# Substitutions in a minibinder against a DUF3718 domain-containing protein

The target is a DUF3718 domain-containing protein from unclassified Aliiglaciecola.

Target sequence: MIRKLFIILTFVMINVFYASNAKGDINTALNSLCAIVASDDYSNLQQKLTEMRTQYRLKLQHYYDGISCGGQSLIRTALLNEAHHTAQLLMKNLPKSKLTAPERDGKTLRQWINEKNLMGTPSSDVLSNQL

Starting binder: SEEEQALRDAAKMAFLLQIFLNVASNQAAAIKDPKLREKFKRKAAEIYNRVIEAHKAKGGKMPLEEFQELASDAHDELNDVWEEILEEEAAL

Backbone model:
Amino acid sequence: MIRKLFIILTFVMINVFYASNAKGDINTALNSLCAIVASDDYSNLQQKLTEMRTQYRLKLQHYYDGISCGGQSLIRTALLNEAHHTAQLLMKNLPKSKLTAPERDGKTLRQWINEKNLMGTPSSDVLSNQL
Amino acid sequence: SEEEQALRDAAKMAFLLQIFLNVASNQAAAIKDPKLREKFKRKAAEIYNRVIEAHKAKGGKMPLEEFQELASDAHDELNDVWEEILEEEAAL
Repeated sequence: MIRKLFIILTFVMINVFYASNAKGDINTALNSLCAIVASDDYSNLQQKLTEMRTQYRLKLQHYYDGISCGGQSLIRTALLNEAHHTAQLLMKNLPKSKLTAPERDGKTLRQWINEKNLMGTPSSDVLSNQL
Repeated sequence: SEEEQALRDAAKMAFLLQIFLNVASNQAAAIKDPKLREKFKRKAAEIYNRVIEAHKAKGGKMPLEEFQELASDAHDELNDVWEEILEEEAAL
């Protein structure tokens, strides 16, 4: 057990060292989505989502929960910034099960929208249409 | 060149592994109960190790497309585990 754990930790450390040269690019790429979403930059967001699908075979659902924009999800970031076009694109690229599931704070998007008095905005209507 | 393509492929594989670790770390941080958080970490490590072992079983020569599918499936499994753990936590 201890030898297997040590070997696994050593292997992880080697992979982390190899990946550390790319770590800045990974964090920059993921964090850049926050600014792209907040600025309602639909075309750039579409390009980035396409790059993740074609270069890495990753759908938005795979990394959505791994991105935090000042403590907020990508969709909440869009809604807080009235970024209706990026909000719509994000919602269209997630399965309905993800859109109805609790996010990191235990609240669904609908619950959070209601608490923030964002009901009746164009983006909140888009959520209803995607459901 | 073949060397340049091999380096680009290795960089993409490393990026996929780093995304997985980043997602798992953020998901673990969202779990409030320490016992359930440790359960999640163990399951995430098991999923991660299965990807690593599959790559090793191919002598480190797994085609990039195959590795991408393996990583995508690992992400699906990780998200399923996370949702299950959050449901268990809500029942506490």

All structures and effects described here come from computational predictions of the interface, not from measurement.

## Step 1: Lys12Arg and Lys56Asn

According to the prediction, arginine in place of Lys12 and asparagine in place of Lys56 make the binder worse at holding the target. Lys12, on helix 1, lies against the target's Tyr56 and hydrogen-bonds to its Gln55. Arginine keeps the charge and the ring contact but drops the bond, a possible cost, although the binder's Ser72 gains a backbone bond to the target's His62. Binder position 56, on helix 2, makes no lasting contact. The starting design remains the running best.

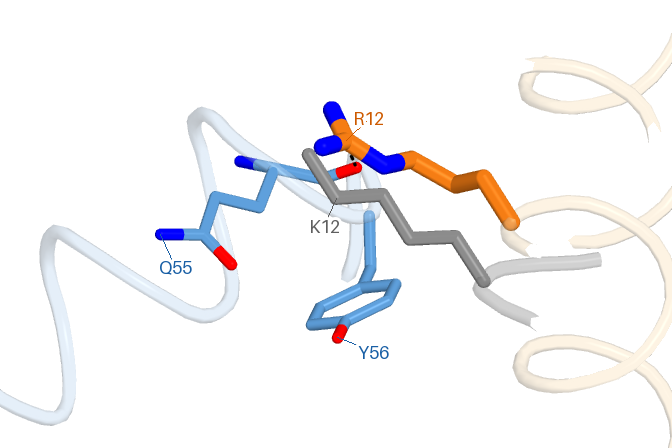
Arginine in place of Lys12 near the target's Gln55 and Tyr56, with the old side chain gray, the new one orange and target residues blue. The close-ups each come from a single predicted structure, whose polar contacts are dashed; the description keeps to bonds found in a majority of the models.

## Step 2: Ala14Ile and His55Tyr

The binder receives isoleucine in place of Ala14 and tyrosine in place of His55, and its predicted grip tightens. Neither position, on helices 1 and 2 respectively, consistently touches the target before or after, so direct contacts do not explain the gain. The binder settles differently, and its Asp76 acquires a hydrogen bond to the target's Gln61. Both substitutions are carried forward.

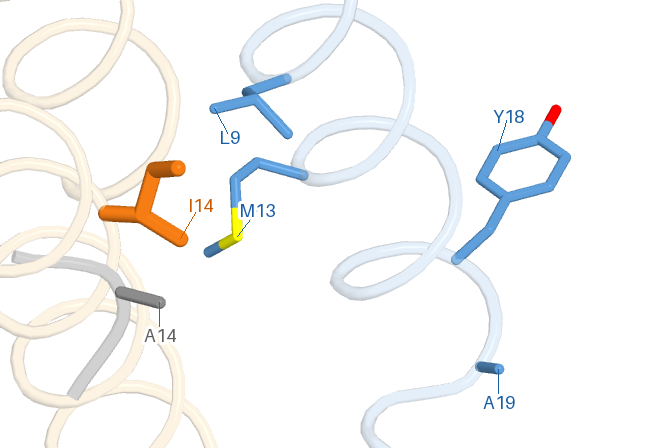
Isoleucine in place of Ala14, with the target's Leu9, Met13, Tyr18 and Ala19.

## Step 3: Phe15Val and Tyr55Met

With valine in place of Phe15 and methionine in place of Tyr55, the computed verdict is a gain. On helix 1, phenylalanine reaches the target's Ile26 and Tyr56, while the smaller valine reaches only Tyr56. Met55 stays off the interface. As the binder moves, its Trp82 forms a hydrogen bond to the target's Asp65 and the new Asp76 bond disappears. This exchange offers no clear explanation. The variant becomes the running best.

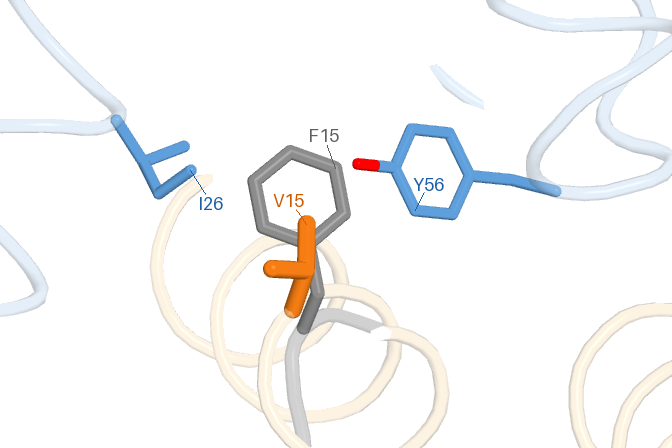
Valine in place of Phe15, with the target's Ile26 and Tyr56.

## Step 4: Val15Tyr and Ser72Asp

The variant with tyrosine in place of Val15 and aspartate in place of Ser72 is predicted to bind far worse and is dropped. Tyr15 regains the target's Ile26, and Asp72, on helix 3, hydrogen-bonds to the target's His62, which serine only grazed. However, the binder shifts, losing hydrogen bonds from His75 and Trp82 and bringing its Glu83 close to the target's Asp65. The lost bonds and adjacent negative charges may outweigh the local gains.

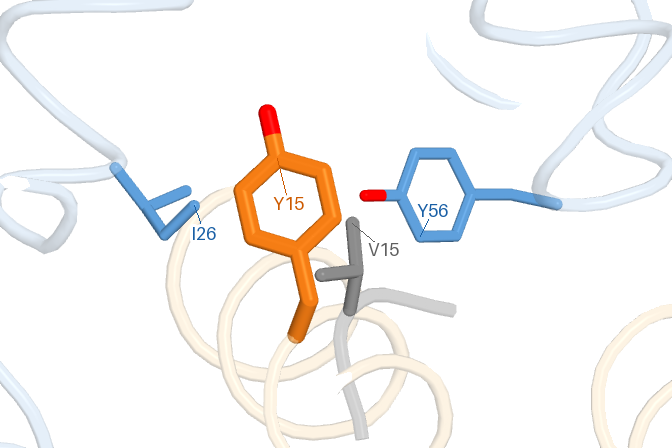
Tyrosine in place of Val15, with the target's Ile26 and Tyr56.

## Step 5: Glu53Lys and Glu65Asp

Lysine in place of Glu53 and aspartate in place of Glu65 leave the modelled interaction essentially alone. The charge reversal falls on helix 2, without any regular target contact. On helix 3, Glu65 only brushes the target's Arg57, whereas Asp65 bonds to it through the backbone, with no evident net benefit. Neither substitution is kept.

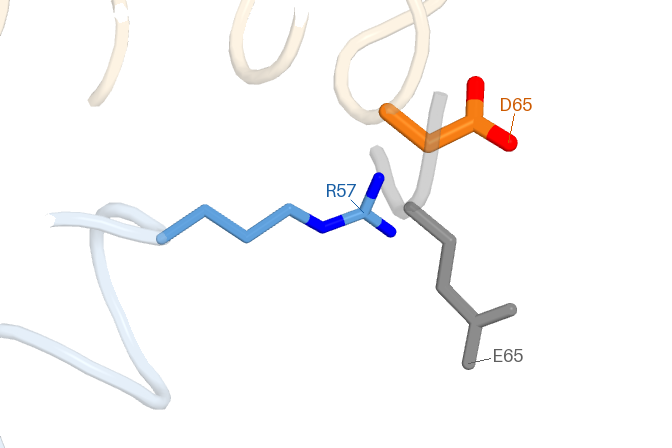
Aspartate in place of Glu65, with the target's Arg57.

## Step 6: Val15Ile and Leu16Met

In the prediction, isoleucine in place of Val15 and methionine in place of Leu16 make the binder hold the target less well. Ile15 adds contact with the target's Ile26. Leu16 spans the target's Tyr56 and Leu58, but the flexible methionine retains only Tyr56. The binder's Lys12 and Gln68 also leave that ring as Ile19 arrives. Disturbed packing around the tyrosine is a plausible cause, and the running best stands.

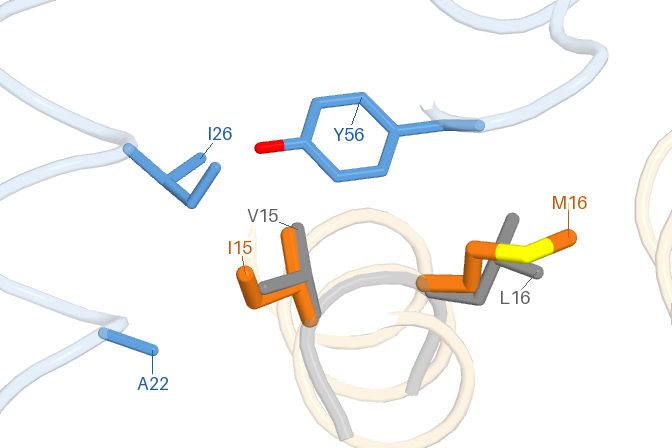
Isoleucine in place of Val15 and methionine in place of Leu16 near the target's Ala22, Ile26 and Tyr56, with the old binder overlaid on the new pose.

## Step 7: Asn22Glu and Asn26Tyr

Helix 1 is altered by glutamate in place of Asn22 and tyrosine in place of Asn26. The predicted grip loosens greatly. Asn26 forms hydrogen bonds with the target's Asn27, the Gly66 backbone and, through its own backbone, Arg104. Tyrosine only rests against Gly66. Glu22 meanwhile gives up asparagine's contact with the target's Ile26. Losing a small amide and its polar network probably matters, though the two effects cannot be separated. Both substitutions are discarded.

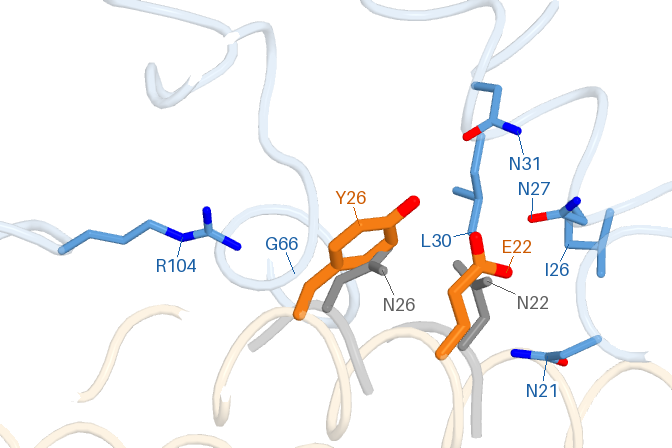
Tyrosine in place of Asn26 and glutamate in place of Asn22, with the target's Ile26, Asn27, Gly66 and Arg104.

## Step 8: Val15Ile and Val23Met

For isoleucine in place of Val15 and methionine in place of Val23, the computed verdict is a large loss. In the running best, these helix 1 valines meet the target's Tyr56 and Tyr63, respectively. The variant cannot be placed reliably, so its contacts are unknown. Ile15 still allowed a defined complex in step 6, which suggests that methionine is too long for position 23. The running best is unchanged.

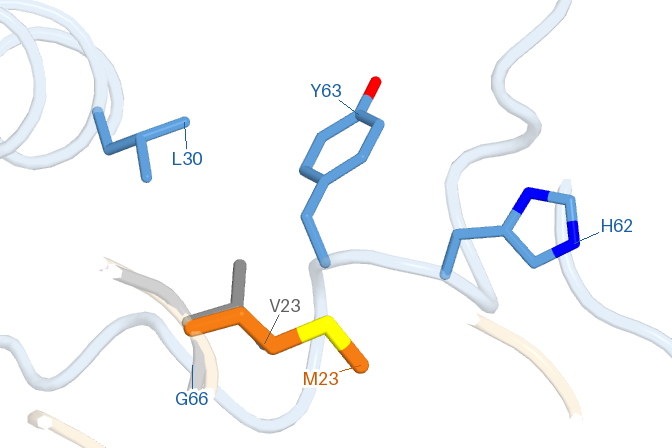
Methionine in place of Val23, overlaid on the earlier design's pose beside the target's Leu30, His62, Tyr63 and Gly66.

## Step 9: Glu69Ile and Leu86Lys

The helix 3 variant with isoleucine in place of Glu69 and lysine in place of Leu86 is expected to bind much worse and is set aside. Glu69 forms a salt bridge with the target's Arg57, which a hydrocarbon side chain cannot replace. Leu86 skims a target loop, whereas lysine lies along its Arg104 and bonds to the backbone there. The lost bridge and the positive charge placed beside arginine could both contribute.

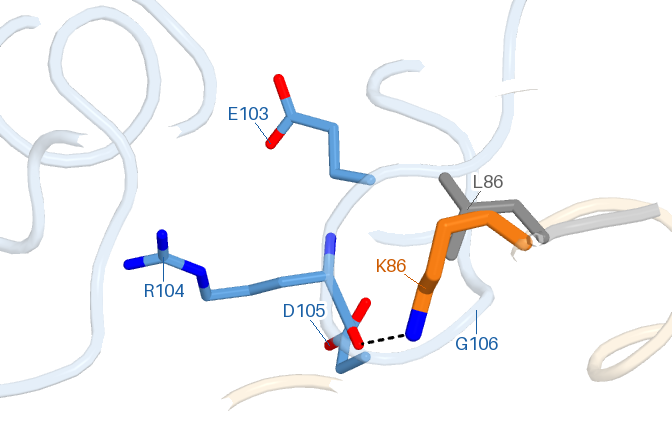
Lysine in place of Leu86 near the target's Glu103 to Gly106, with the old binder overlaid on the new pose.

## Step 10: Val23Phe and Glu83Leu

Phenylalanine in place of Val23 and leucine in place of Glu83 sharply weaken the predicted interaction. Again, no dependable arrangement emerges. A bulky ring replaces the valine facing the target's Tyr63, and helix 3 loses the acid that pairs with the target's Lys98. Crowding at position 23 would agree with step 8, but the missing salt bridge may also count. Neither substitution is retained.

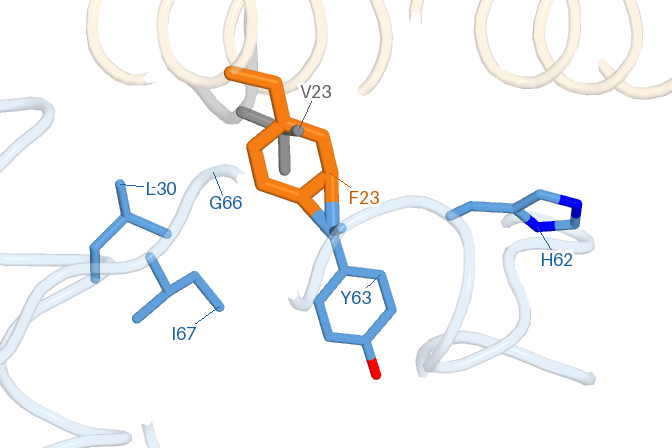
Phenylalanine in place of Val23, with the target's Leu30, His62, Tyr63, Gly66 and Ile67.

## Step 11: Ile19Val and Glu69Asn

According to the prediction, valine in place of Ile19 and asparagine in place of Glu69 worsen the binder's hold. Val19, on helix 1, still contacts the target's Ile26 and Leu58, though with less hydrophobic surface. Asn69 reduces the salt bridge with the target's Arg57 to a hydrogen bond. Together with step 9, this suggests that the negative charge is useful. The running best stays.

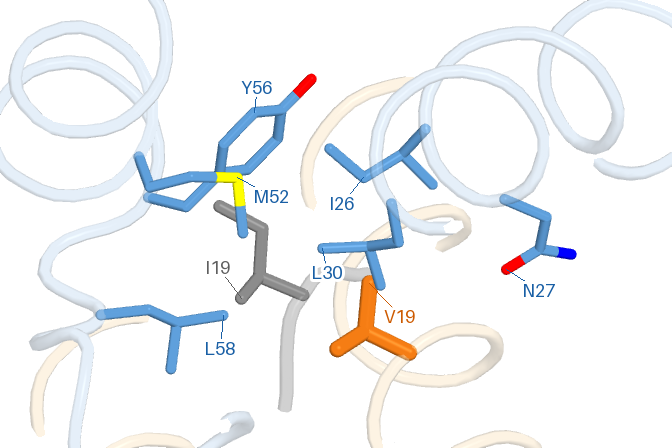
Valine in place of Ile19, with the target's Ile26, Leu30, Tyr56 and Leu58.

## Step 12: Val15Phe and His75Leu

The binder takes phenylalanine in place of Val15 and leucine in place of His75, and its modelled grip tightens. Valine meets only the target's Tyr56, whereas the restored ring also reaches Ile26, Ala29, Leu30 and Met52, a broad hydrophobic patch. On helix 3, Leu75 keeps contact with the target's His62 but gives up histidine's bond to that backbone and its contact with Leu58.

The binder repositions: its Ile19 moves from the target's Leu58 to Tyr63, and its Asn26 switches from the Gly66 backbone to that of Asp65. Because step 3 improved while removing Phe15, the benefit may lie in the combination and its new placement. Both substitutions enter the running best.

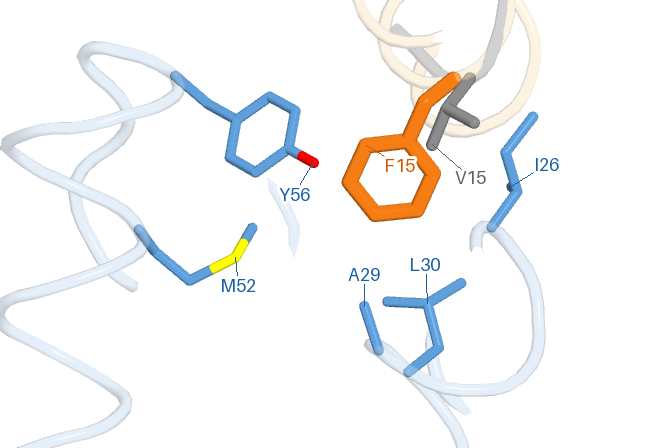
Phenylalanine in place of Val15 among the target's Ile26, Ala29, Leu30, Met52 and Tyr56, with the old binder overlaid on the new pose.

## Step 13: Ala30Gln and Asn79Gln

With glutamine in place of both Ala30 and Asn79, the predicted verdict is a heavy loss. Ala30, on helix 1, sits against the target's Pro102, while the longer glutamine meets Arg104 and the binder's Asn26 loses its contact there. On helix 3, Asn79 bonds to the target's Lys98 and Gln61 backbone. Glutamine offers the same amide one carbon farther out and makes neither bond, suggesting that length matters. The pair is not kept.

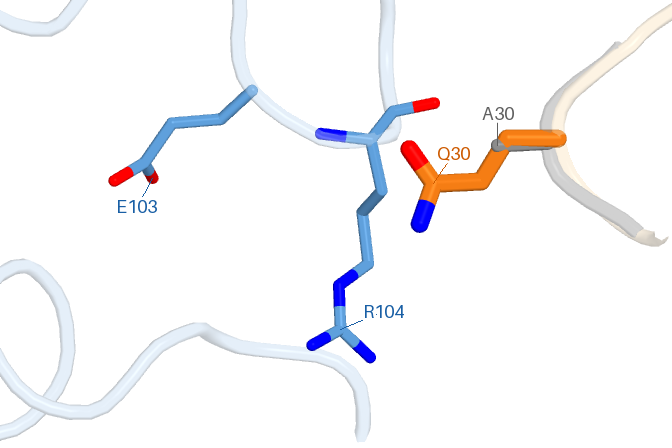
Glutamine in place of Ala30 near the target's Glu103 and Arg104, with the old binder overlaid on the new pose.

## Step 14: Ile14Ala and Trp82Phe

The variant with alanine in place of Ile14 and phenylalanine in place of Trp82 shows no real gain or loss in predicted binding. Position 14 still has no persistent target partner. Trp82, on helix 3, rests on the target's Ala101, which the smaller ring only skims. Neither large side chain appears essential here. The running best keeps both.

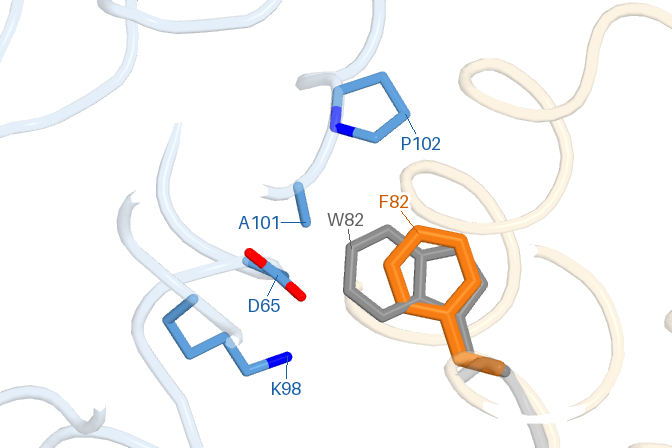
Phenylalanine in place of Trp82 near the target's Asp65, Lys98, Ala101 and Pro102, with the old binder overlaid on the new pose.

## Step 15: Ala30Gln and Leu75Phe

Glutamine in place of Ala30 and phenylalanine in place of Leu75 greatly weaken the computed interaction. Gln30 again trades the target's Pro102 for Arg104, this time also bonding to the Asp65 backbone, and Phe75 adds contact with the target's Leu58. As in step 13, the binder's Val23 loses the target's Asp65 and its Asn26 loses Arg104. The repetition suggests that glutamine displaces this stretch of helix 1, although it is never tested alone. The variant is dropped.

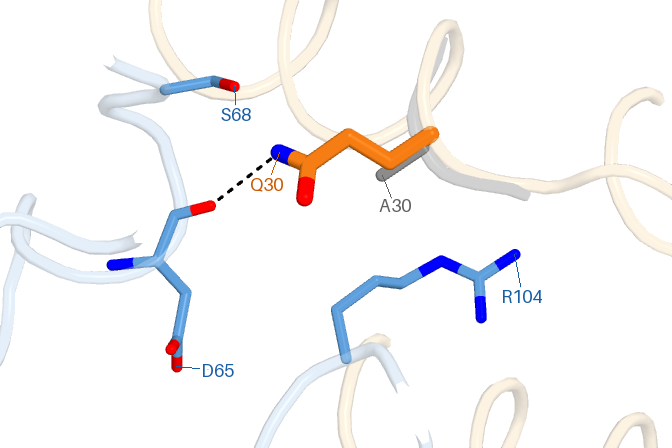
Glutamine in place of Ala30 near the target's Asp65, Ser68 and Arg104, with the old binder overlaid on the new pose.

## Step 16: Phe15Leu and Gln68Met

By the prediction, leucine in place of Phe15 and methionine in place of Gln68 make the binder about equally good at holding the target. Leu15 leaves most of the hydrophobic patch, touching the target's Asp25 and Ile26. Met68, on helix 3, preserves glutamine's contacts with the target's Tyr56 and Arg57 but cannot bond to the Gln55 backbone. Salt bridges gained from the binder's Glu65 and Glu69 to Arg57 may compensate. The running best is retained.

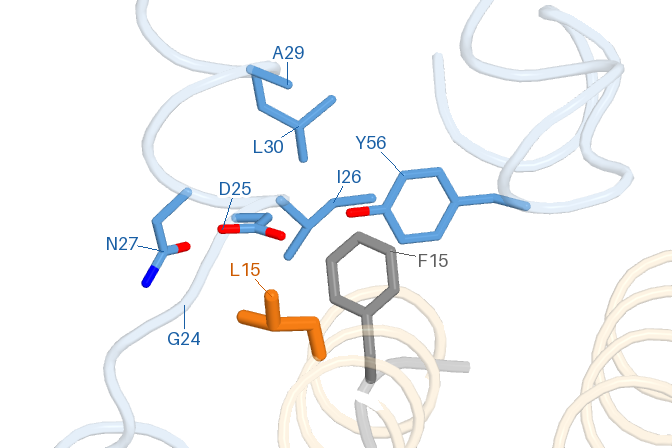
Leucine in place of Phe15, with the target's Asp25, Ile26, Ala29, Leu30 and Tyr56.

## Step 17: Phe15Gly and Trp82Leu

The binder is altered by glycine in place of Phe15 and leucine in place of Trp82. Its predicted grip stays roughly as it was. Glycine, lacking a side chain, vacates the hydrophobic patch, and Leu82 loses the target's Ala101. The shifted binder gains a hydrogen bond from Gln18 to the target's Asn27, which hardly explains such tolerance. Neither ring seems indispensable, but the substitutions are not carried forward.

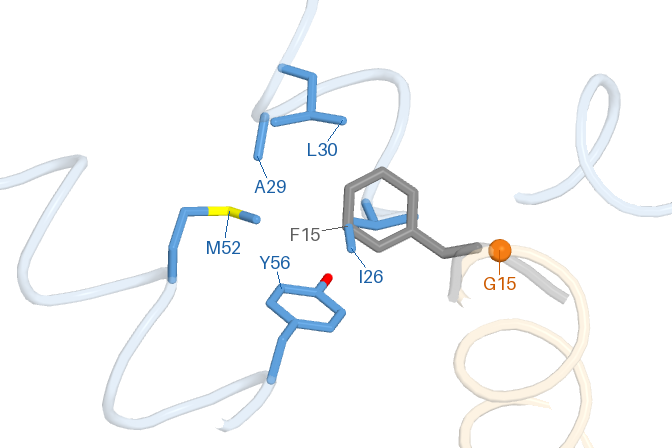
Glycine in place of Phe15, with the target's Ile26, Ala29, Leu30, Met52 and Tyr56.

## The final design

The overall best comes from step 12. It has isoleucine in place of Ala14, methionine in place of His55 and leucine in place of His75. It is predicted to bind far better than the start, with a confidently modelled interface.

Final binder: SEEEQALRDAAKMIFLLQIFLNVASNQAAAIKDPKLREKFKRKAAEIYNRVIEAMKAKGGKMPLEEFQELASDALDELNDVWEEILEEEAAL

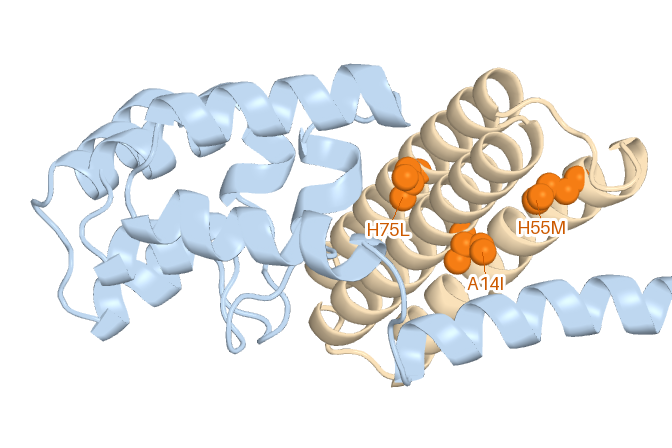
The final complex, with the target pale blue, the binder pale orange and side chains that differ from the start as orange spheres.

## What the target wants from a binder

Binder helices 1 and 3 carry the interface. Since substitutions come in pairs, preferences at single positions are inferences.

The predictions favor close packing around the target's Tyr56, Leu58 and Tyr63, supplied by the binder's Lys12, Leu16, Ile19, Val23 and Gln68. Phe15 covers the adjoining hydrophobic patch, and Leu75, the only net change in direct contact, lies against the target's His62. They also favor short amides at binder positions 26 and 79, which reach the target's backbone, and alanine at 30, against the target's Pro102. Acids appear preferable at 69 and possibly 83, near the target's Arg57 and Lys98, although neither salt bridge persists in the final model.

Binder positions 14 and 82 appear tolerant. So does 15, down to glycine, although its tyrosine and isoleucine variants lose ground alongside other substitutions. The predictions argue most against enlarging Val23 or Ala30, replacing Asn26 or Asn79, and neutralizing Glu69, and against adding a local contact at the expense of the surrounding fit.